# Design review: a minibinder against a bacterial DJ-1/PfpI domain

The target was a bacterial DJ-1/PfpI domain-containing protein.

Target sequence: MRADNRFVDFVKGFLLKNKPIFAICHGPQLFIQTGLASALKLTAYNTVRFDLYYAGAQVLDEPVVIDQNHKLITSRTPEDLPEFNKKIKAALA

Starting binder: QSLLEDMMNDYDYERFENEKTGKSLIIIFAEYYDDYYYYDYYGRYLLLLFVYQTADGEYAFIIPAATRERPEYPEYFEIYKSTKESMLEYLNQ

Modelled complex:
Amino acid sequence: MRADNRFVDFVKGFLLKNKPIFAICHGPQLFIQTGLASALKLTAYNTVRFDLYYAGAQVLDEPVVIDQNHKLITSRTPEDLPEFNKKIKAALA
Amino acid sequence: QSLLEDMMNDYDYERFENEKTGKSLIIIFAEYYDDYYYYDYYGRYLLLLFVYQTADGEYAFIIPAATRERPEYPEYFEIYKSTKESMLEYLNQ
Repeated sequence: MRADNRFVDFVKGFLLKNKPIFAICHGPQLFIQTGLASALKLTAYNTVRFDLYYAGAQVLDEPVVIDQNHKLITSRTPEDLPEFNKKIKAALA
Repeated sequence: QSLLEDMMNDYDYERFENEKTGKSLIIIFAEYYDDYYYYDYYGRYLLLLFVYQTADGEYAFIIPAATRERPEYPEYFEIYKSTKESMLEYLNQ
């Protein structure tokens, strides 16, 4: 329980401070536990998109979704890795 | 002290450093529970937290736990492998 809270709190801190986050597939499900999901624009693996939608997030079915307000970049599945990695490369350049 | 160090004390982790540039990559093998009961031990699901640190900032990556090679979940290994290889490449630049 406490270890899960620390992981959640670390990621929540990045969201609140607009630090860059990249998440893919099932990774975005963590944003529900931050309590901030309703403020986010994102994508994820198909089943996780339903969970995020019901948590109030703006969910898109796209290869990569960028939330400019939170420096958050999300992706869905391994087929989307080329586009996801392109965004990572651009951010780290 | 920091949440990152606290998590490193309790979770398995890997740490990679480039001594010439001062960049580092930390991979934390964190636990996350979800309703997908057949993945792991009665609904337990593992996520990885990558933390890439440079002189100018920190970057977080939330990746499905694909360190277990299972025939039924090859996409998790592909995401983990692709992300780790890319980040190690950036670390060594």

Every structure and binding outcome described here was predicted by computation, and none was measured.

## The binder's fourth strand and the loop before it

The first mutant, Tyr52Lys + Glu58Ala + Ile62Ser + Ser82Lys, greatly reduced predicted binding relative to the start, which remained the working design. Binder Ile62 had nestled among target Val11, Ile21, Ala23, Gly27, Leu30 and Phe31, with backbone hydrogen bonds to Phe22 and Ile24. Serine only grazed Phe22, and the pose shifted. A small polar residue probably suited this hydrophobic pocket poorly, although binder positions 52 and 58 also lost their contacts.

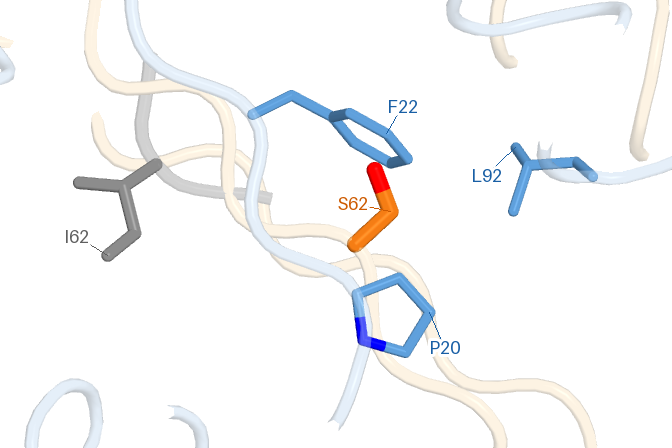
Ile62Ser near target Pro20, Phe22 and Leu92, with the old binder overlaid on the new pose, the old side chain gray, the new one orange and target residues blue. Each close-up shows one of several predicted models, with close polar atoms joined by dashes; the text follows the consensus of the predictions, so the two can differ.

With Ile62Leu in place, the binder was predicted to match the working design. Leucine kept the backbone bonds and all the pocket contacts except target Ile21, suggesting that another aliphatic side chain of equal size could serve here. It was not carried forward.

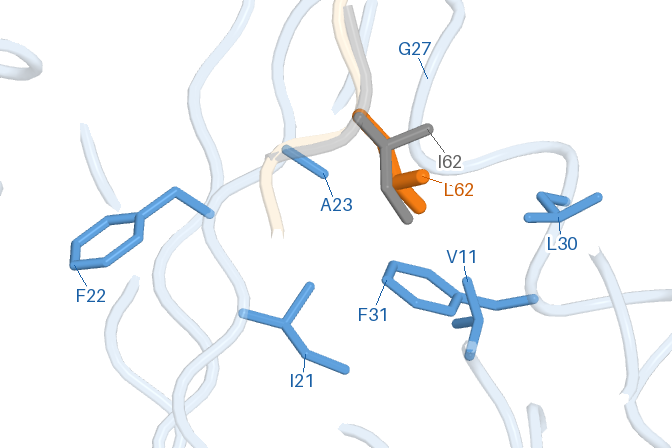
Ile62Leu among target Val11, Ile21, Ala23, Leu30 and Phe31.

According to the prediction, Leu47Lys + Glu58Gln + Tyr59Phe + Glu75Met made the binder worse at holding the target. Binder Phe59 and Met75 widened their contacts, but Gln58 gave up the salt bridge to target Lys19, and Lys47 put a charge against target Phe7. That charge may have been costly to bury, though it was never tested alone. The set was dropped.

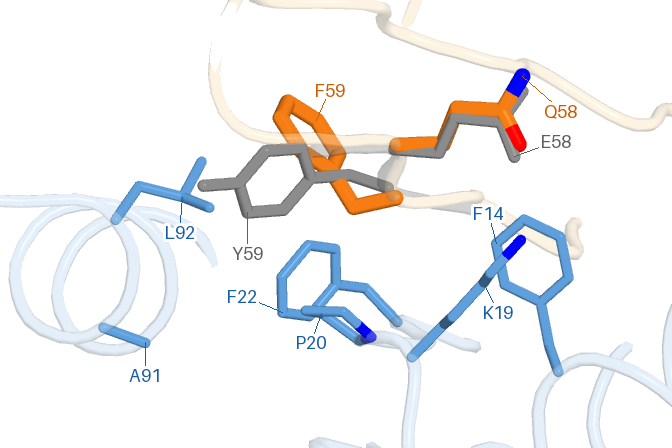
Tyr59Phe and Glu58Gln with target Phe14, Lys19, Pro20, Phe22 and Leu92.

Ala60Ile did essentially nothing to computed binding and was not kept. The binder's alanine had touched target Phe14 and paired with the backbone of Pro20 and Phe22. Isoleucine preserved all this and also reached target Val11 and Ile21. The contacts did not explain why the extra packing brought no gain.

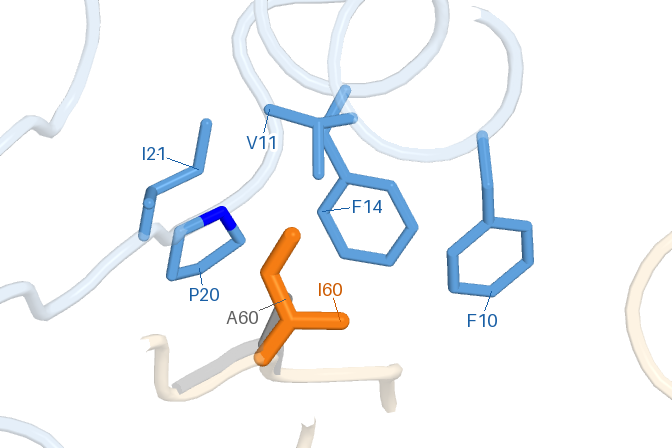
Ala60Ile beside target Val11, Phe14, Pro20 and Ile21.

Carrying Glu58Arg, the modelled binder appeared to equal the working design. Arginine still lay against target Phe14 but lost the salt bridge to Lys19, while new contacts formed elsewhere with target Met1 and Arg2. The bridge therefore seemed dispensable in this pose. Glutamate stayed.

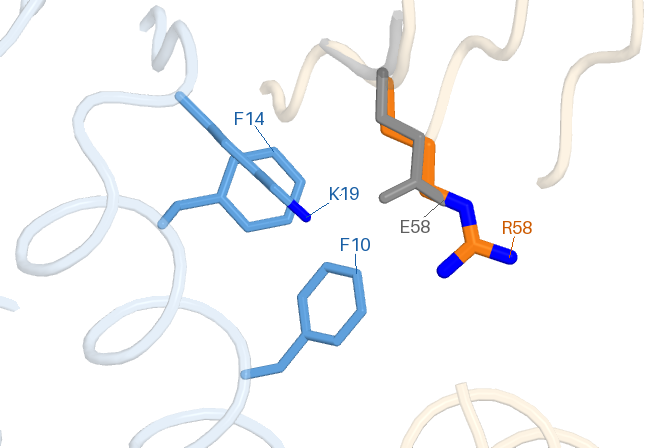
Glu58Arg near target Phe10, Phe14 and Lys19.

## The binder's second helix and second strand

Ile79Leu left the binder no better or worse at holding the target in the prediction. Isoleucine had touched target Ile24, Cys25 and Pro78, whereas leucine met Leu81, and binder Ser82 lost its hydrogen bond to target Asn85. This flank apparently tolerated some repacking. The substitution was not adopted.

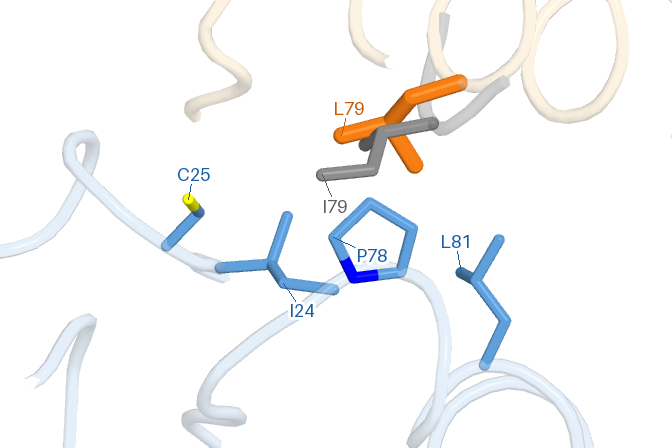
Ile79Leu with target Ile24, Cys25, Pro78 and Leu81.

Tyr33Lys had essentially no effect on predicted binding and was also set aside. Neither residue made a lasting contact with the target, which probably explained why a charge could replace a ring here.

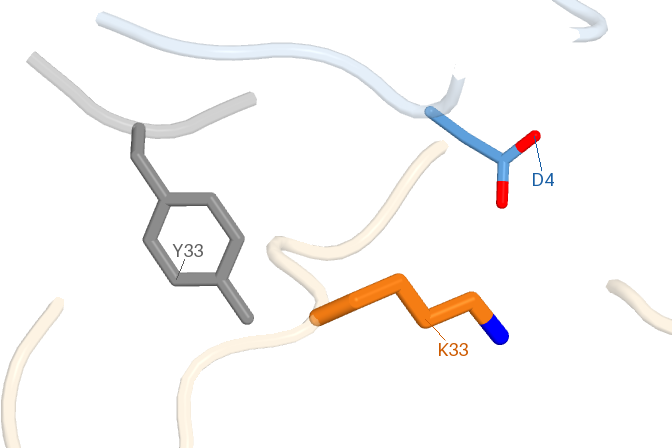
Tyr33Lys near target Asp4, with the old binder overlaid on the new pose.

## The strand pairing and target Phe10 and Phe14

With Phe61Ala, the binder was expected to underperform the working design, so phenylalanine stayed. Its ring had rested on target Phe22 and Ile88. Alanine instead touched target Phe14 and made the backbone bonds to Pro20 and Phe22 that had belonged to binder Ala60. This suggested that removing the ring let the strand slip by a residue.

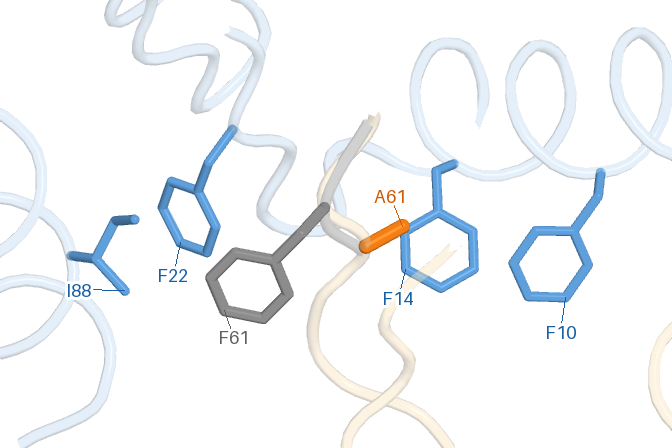
Phe61Ala with target Phe10, Phe14, Phe22 and Ile88.

According to the prediction, Tyr59Pro made the binder better at holding the target, and this mutant became the working design. The loop tyrosine had leaned on target Pro20 and Leu92. Proline instead met target Phe10 and Phe14 and made a backbone hydrogen bond to Lys19.

The pose shifted, and the strand pairing moved along by two residues. Binder Phe61 took over the contacts with target Pro20 and Leu92, binder Ile62 paired with target Pro20 and Phe22, and binder Pro64 arrived at the hydrophobic pocket. Proline's rigid, nonpolar ring may have favored this alignment by shaping the loop against the target's aromatic rings.

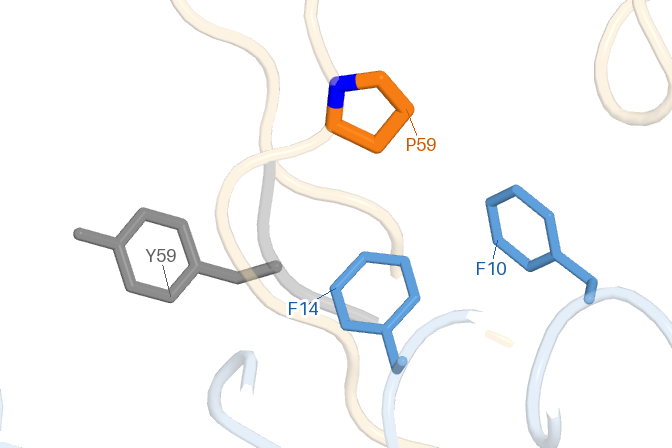
Tyr59Pro beside target Phe10 and Phe14, with the old binder overlaid on the new pose.

Glu58Tyr sharply reduced predicted binding relative to the new working design and was rejected. Tyrosine traded the salt bridge to target Lys19 for contact with Phe14, and binder Asp10 no longer lay against target Arg6. Since arginine had broken the same bridge harmlessly before, either the bridge mattered more in the new alignment or the reshaped loop accommodated a ring poorly.

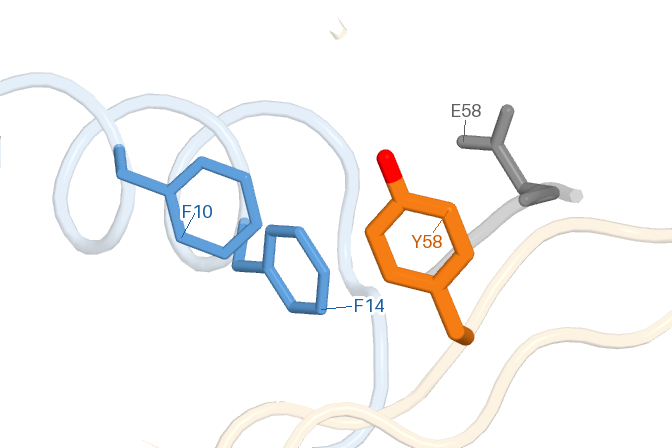
Glu58Tyr near target Phe10 and Phe14, with the old binder overlaid on the new pose.

With Tyr32Ile + Val51Asn + Ile62Phe + Ile63Thr in place, modelled binding fell far below that of the working design, which was retained. Binder Asn51 let go of target Phe10, and Thr63 lost target Phe22 and Phe84. Binder Ile62 had contacted target Phe10, Val11, Phe14 and Ile21, but phenylalanine kept only Val11 among these, and the pose moved. Both added polarity and added bulk could have disturbed the hydrophobic center.

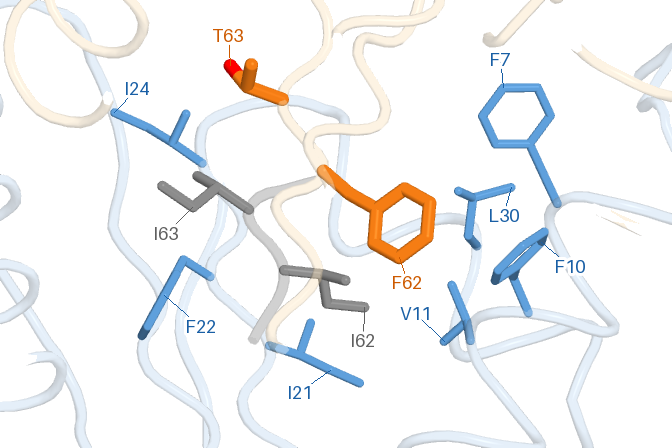
Ile62Phe and Ile63Thr with target Phe10, Val11, Ile21, Phe22 and Ile24, the old binder overlaid on the new pose.

## The flank at target Pro78

Glu78Arg was predicted to leave the binder's hold about the same and was not kept. Arginine stayed against target Pro78 and added a salt bridge to Glu79. Elsewhere, binder Asp34 came close to the like-charged target Asp51. That repulsion may have offset the bridge, or competition from water may have left the bridge worth little.

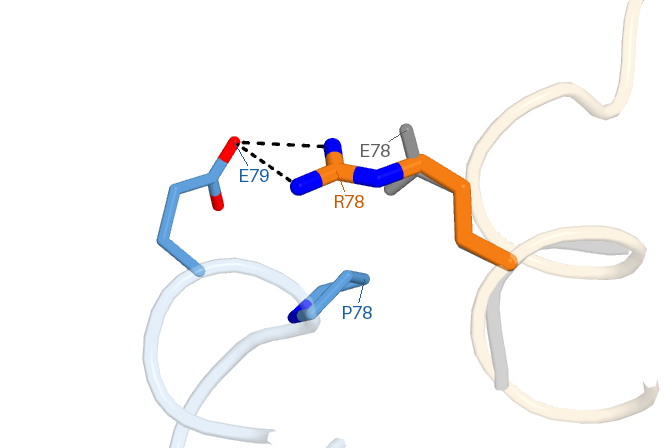
Glu78Arg beside target Pro78 and Glu79.

## The surface around target Arg6, Phe7 and His26

Leu4Tyr + Tyr32Leu + Leu47Tyr + Pro59Ala greatly weakened computed binding and was discarded. Binder Tyr47 met target Gly27 where leucine had covered Phe7, and binder Ala59 touched target Pro20 in place of Phe10 and Phe14. The pose shifted, and the binder's first helix lost contacts with target Arg6 and Phe10. Removing the proline plausibly contributed, but its share could not be separated.

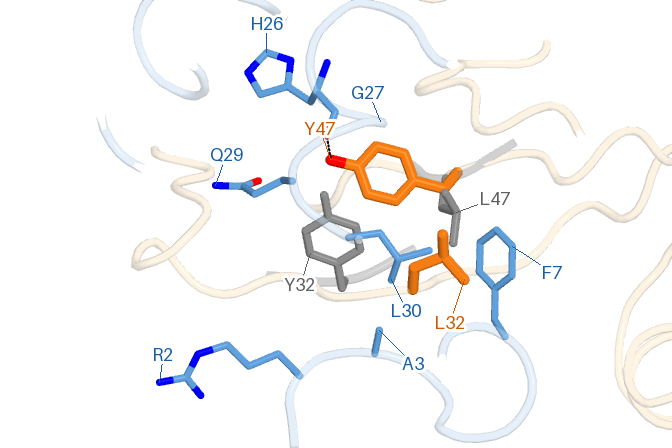
Leu47Tyr and Tyr32Leu with target Arg2, Ala3, Phe7 and Gly27.

With Leu3Val + Asp10Tyr + Leu47Val + Ala66Tyr, the binder was predicted to fall far short of the working design, which again stood. Binder Val3 no longer reached target Arg6 or Asp9, and Tyr10 gave up the salt bridge to Arg6. Binder Tyr66 still touched target His26 but lacked alanine's backbone bonds to it, while Val47 remained on target Phe7. The losses at either Arg6 or His26 could have been responsible.

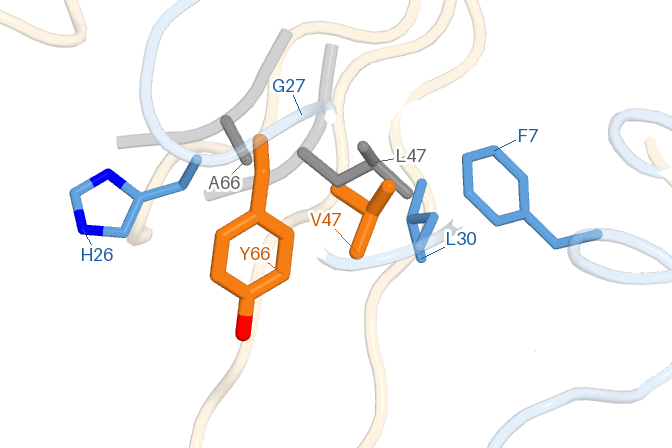
Ala66Tyr and Leu47Val with target Phe7, His26, Gly27 and Leu30.

## The hydrophobic pocket and the paired strands

According to the prediction, Asp6Ser + Tyr32Phe + Pro64Ile + Ser86Leu improved the binder's hold, and all four substitutions entered the working design. Binder Pro64 had touched target Ile21 and Ala23 and paired with Ile24. Isoleucine also reached target Val11, Gly27 and Phe31 and added a backbone bond to Phe22, consistent with its having the amide hydrogen that proline lacks.

Binder Leu86 settled against target Asn85, Ile88 and Lys89, a surface that serine had only brushed. Binder Ser6 added a hydrogen bond to target Arg6, and binder Phe32 met target Met1, Ala3 and Gln29. Filling the pocket was a plausible source of the gain, but no mutant isolated it.

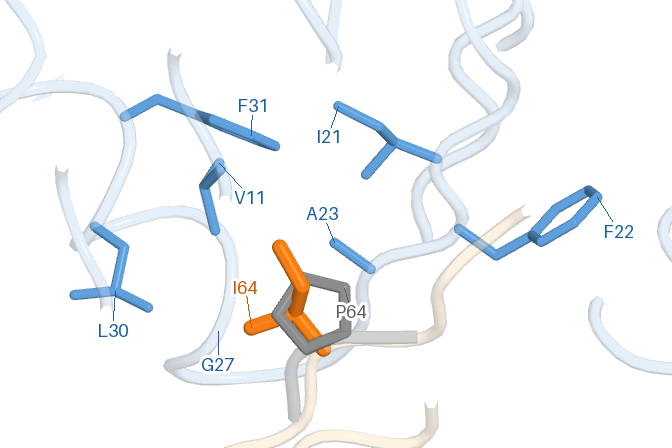
Pro64Ile among target Val11, Ile21, Phe22, Ala23, Gly27 and Phe31.

Tyr11Phe + Tyr45Phe + Val51Tyr + Ile64Leu caused a large drop in predicted binding and was not adopted. Binder Leu64 kept its backbone bonds and gained target Leu30, but lost Val11, Ile21 and Phe31. Binder Phe11 lost tyrosine's hydrogen bond to target Asp4, Tyr51 brought a large ring against target Phe10 and Phe14, and the bridge from binder Glu58 to target Lys19 disappeared. Leucine had been tolerated in this pocket from position 62, so the drop could not simply be assigned to it.

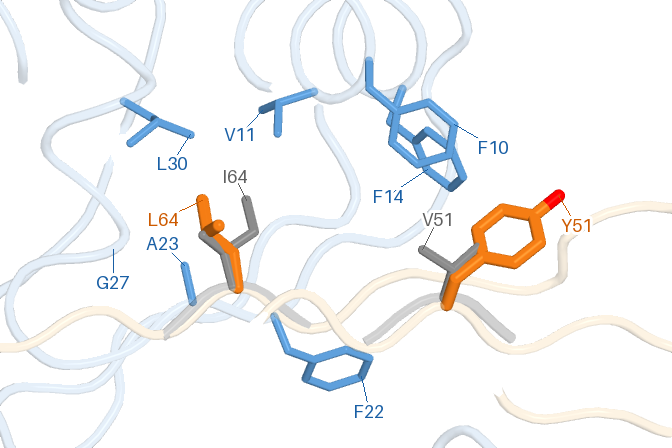
Ile64Leu and Val51Tyr with target Phe10, Val11, Phe14, Ala23 and Leu30.

With Phe61Ala + Ile62Thr + Ala66Lys + Glu75Phe in place, the binder was predicted to underperform the working design, and the set was dropped. Binder Ala61 again took up the backbone bonds to target Pro20 and Phe22, echoing the slip seen with that substitution alone. In the shifted pose, binder Thr62 touched only target Phe22, and Lys66 scarcely reached target His26. Binder Phe75 added contacts with target Cys25 and Tyr45, apparently too little to compensate.

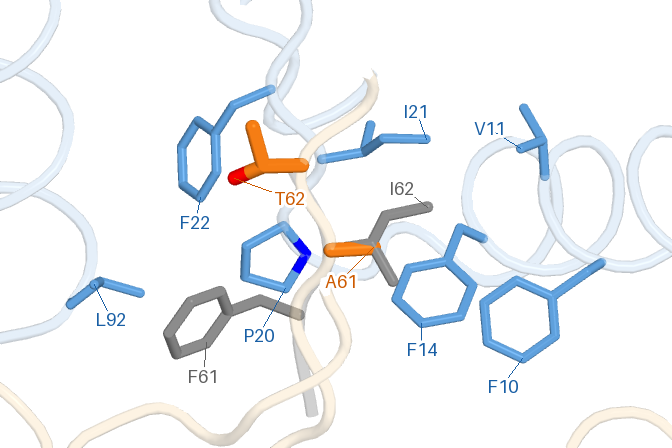
Phe61Ala and Ile62Thr with target Phe10, Phe14, Pro20, Phe22 and Leu92.

## The whole interface

The best design overall carried Asp6Ser + Tyr32Phe + Tyr59Pro + Pro64Ile + Ser86Leu. It was predicted to bind better than the start, and its interface was modelled with confidence.

Best design: QSLLESMMNDYDYERFENEKTGKSLIIIFAEFYDDYYYYDYYGRYLLLLFVYQTADGEPAFIIIAATRERPEYPEYFEIYKSTKELMLEYLNQ

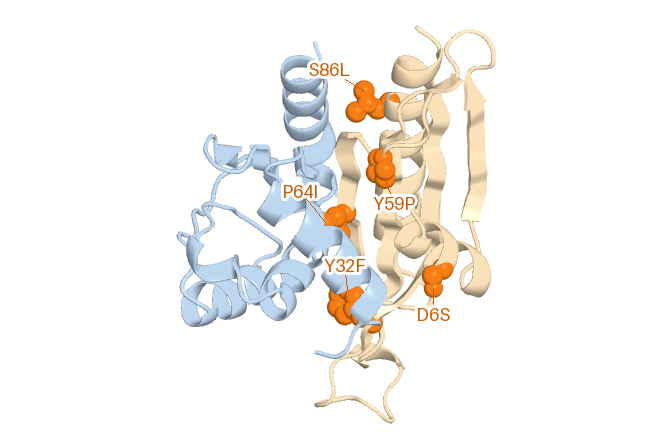
The whole final complex, with the target pale blue, the binder pale orange and the side chains that differ from the start as orange spheres.

The predictions favored a binder strand paired along target Pro20 to His26, with hydrophobic side chains on both faces. On the binder, that meant proline at 59, the only substitution to help on its own, an aromatic ring at 61, aliphatic residues at 62 to 64 and a small residue at 66. Isoleucine at 64 occupied the pocket lined by target Val11, Ile21, Ala23, Gly27 and Phe31.

Around that strand, where the evidence came mostly from contacts and combined substitutions, the favored binder covered target Phe7 and Phe10 with nonpolar Leu3, Met7, Leu47, Leu49 and Val51. It held target Arg6 with Ser6 and Asp10, target Asp4 with Tyr11 and target Lys19 with Glu58, and it laid Leu86 against target Ile88.

The predictions argued against alanine at binder position 61 and, once Pro59 was present, tyrosine at 58. Less directly, they disfavored polar or charged residues at 47, 51, 62 and 63, and large rings at 47, 51, 62 and 66. Extra packing or an added salt bridge did not by itself improve predicted binding, and the more promising changes appeared to be those that suited the strand's alignment and fitted the hydrophobic surface beside it.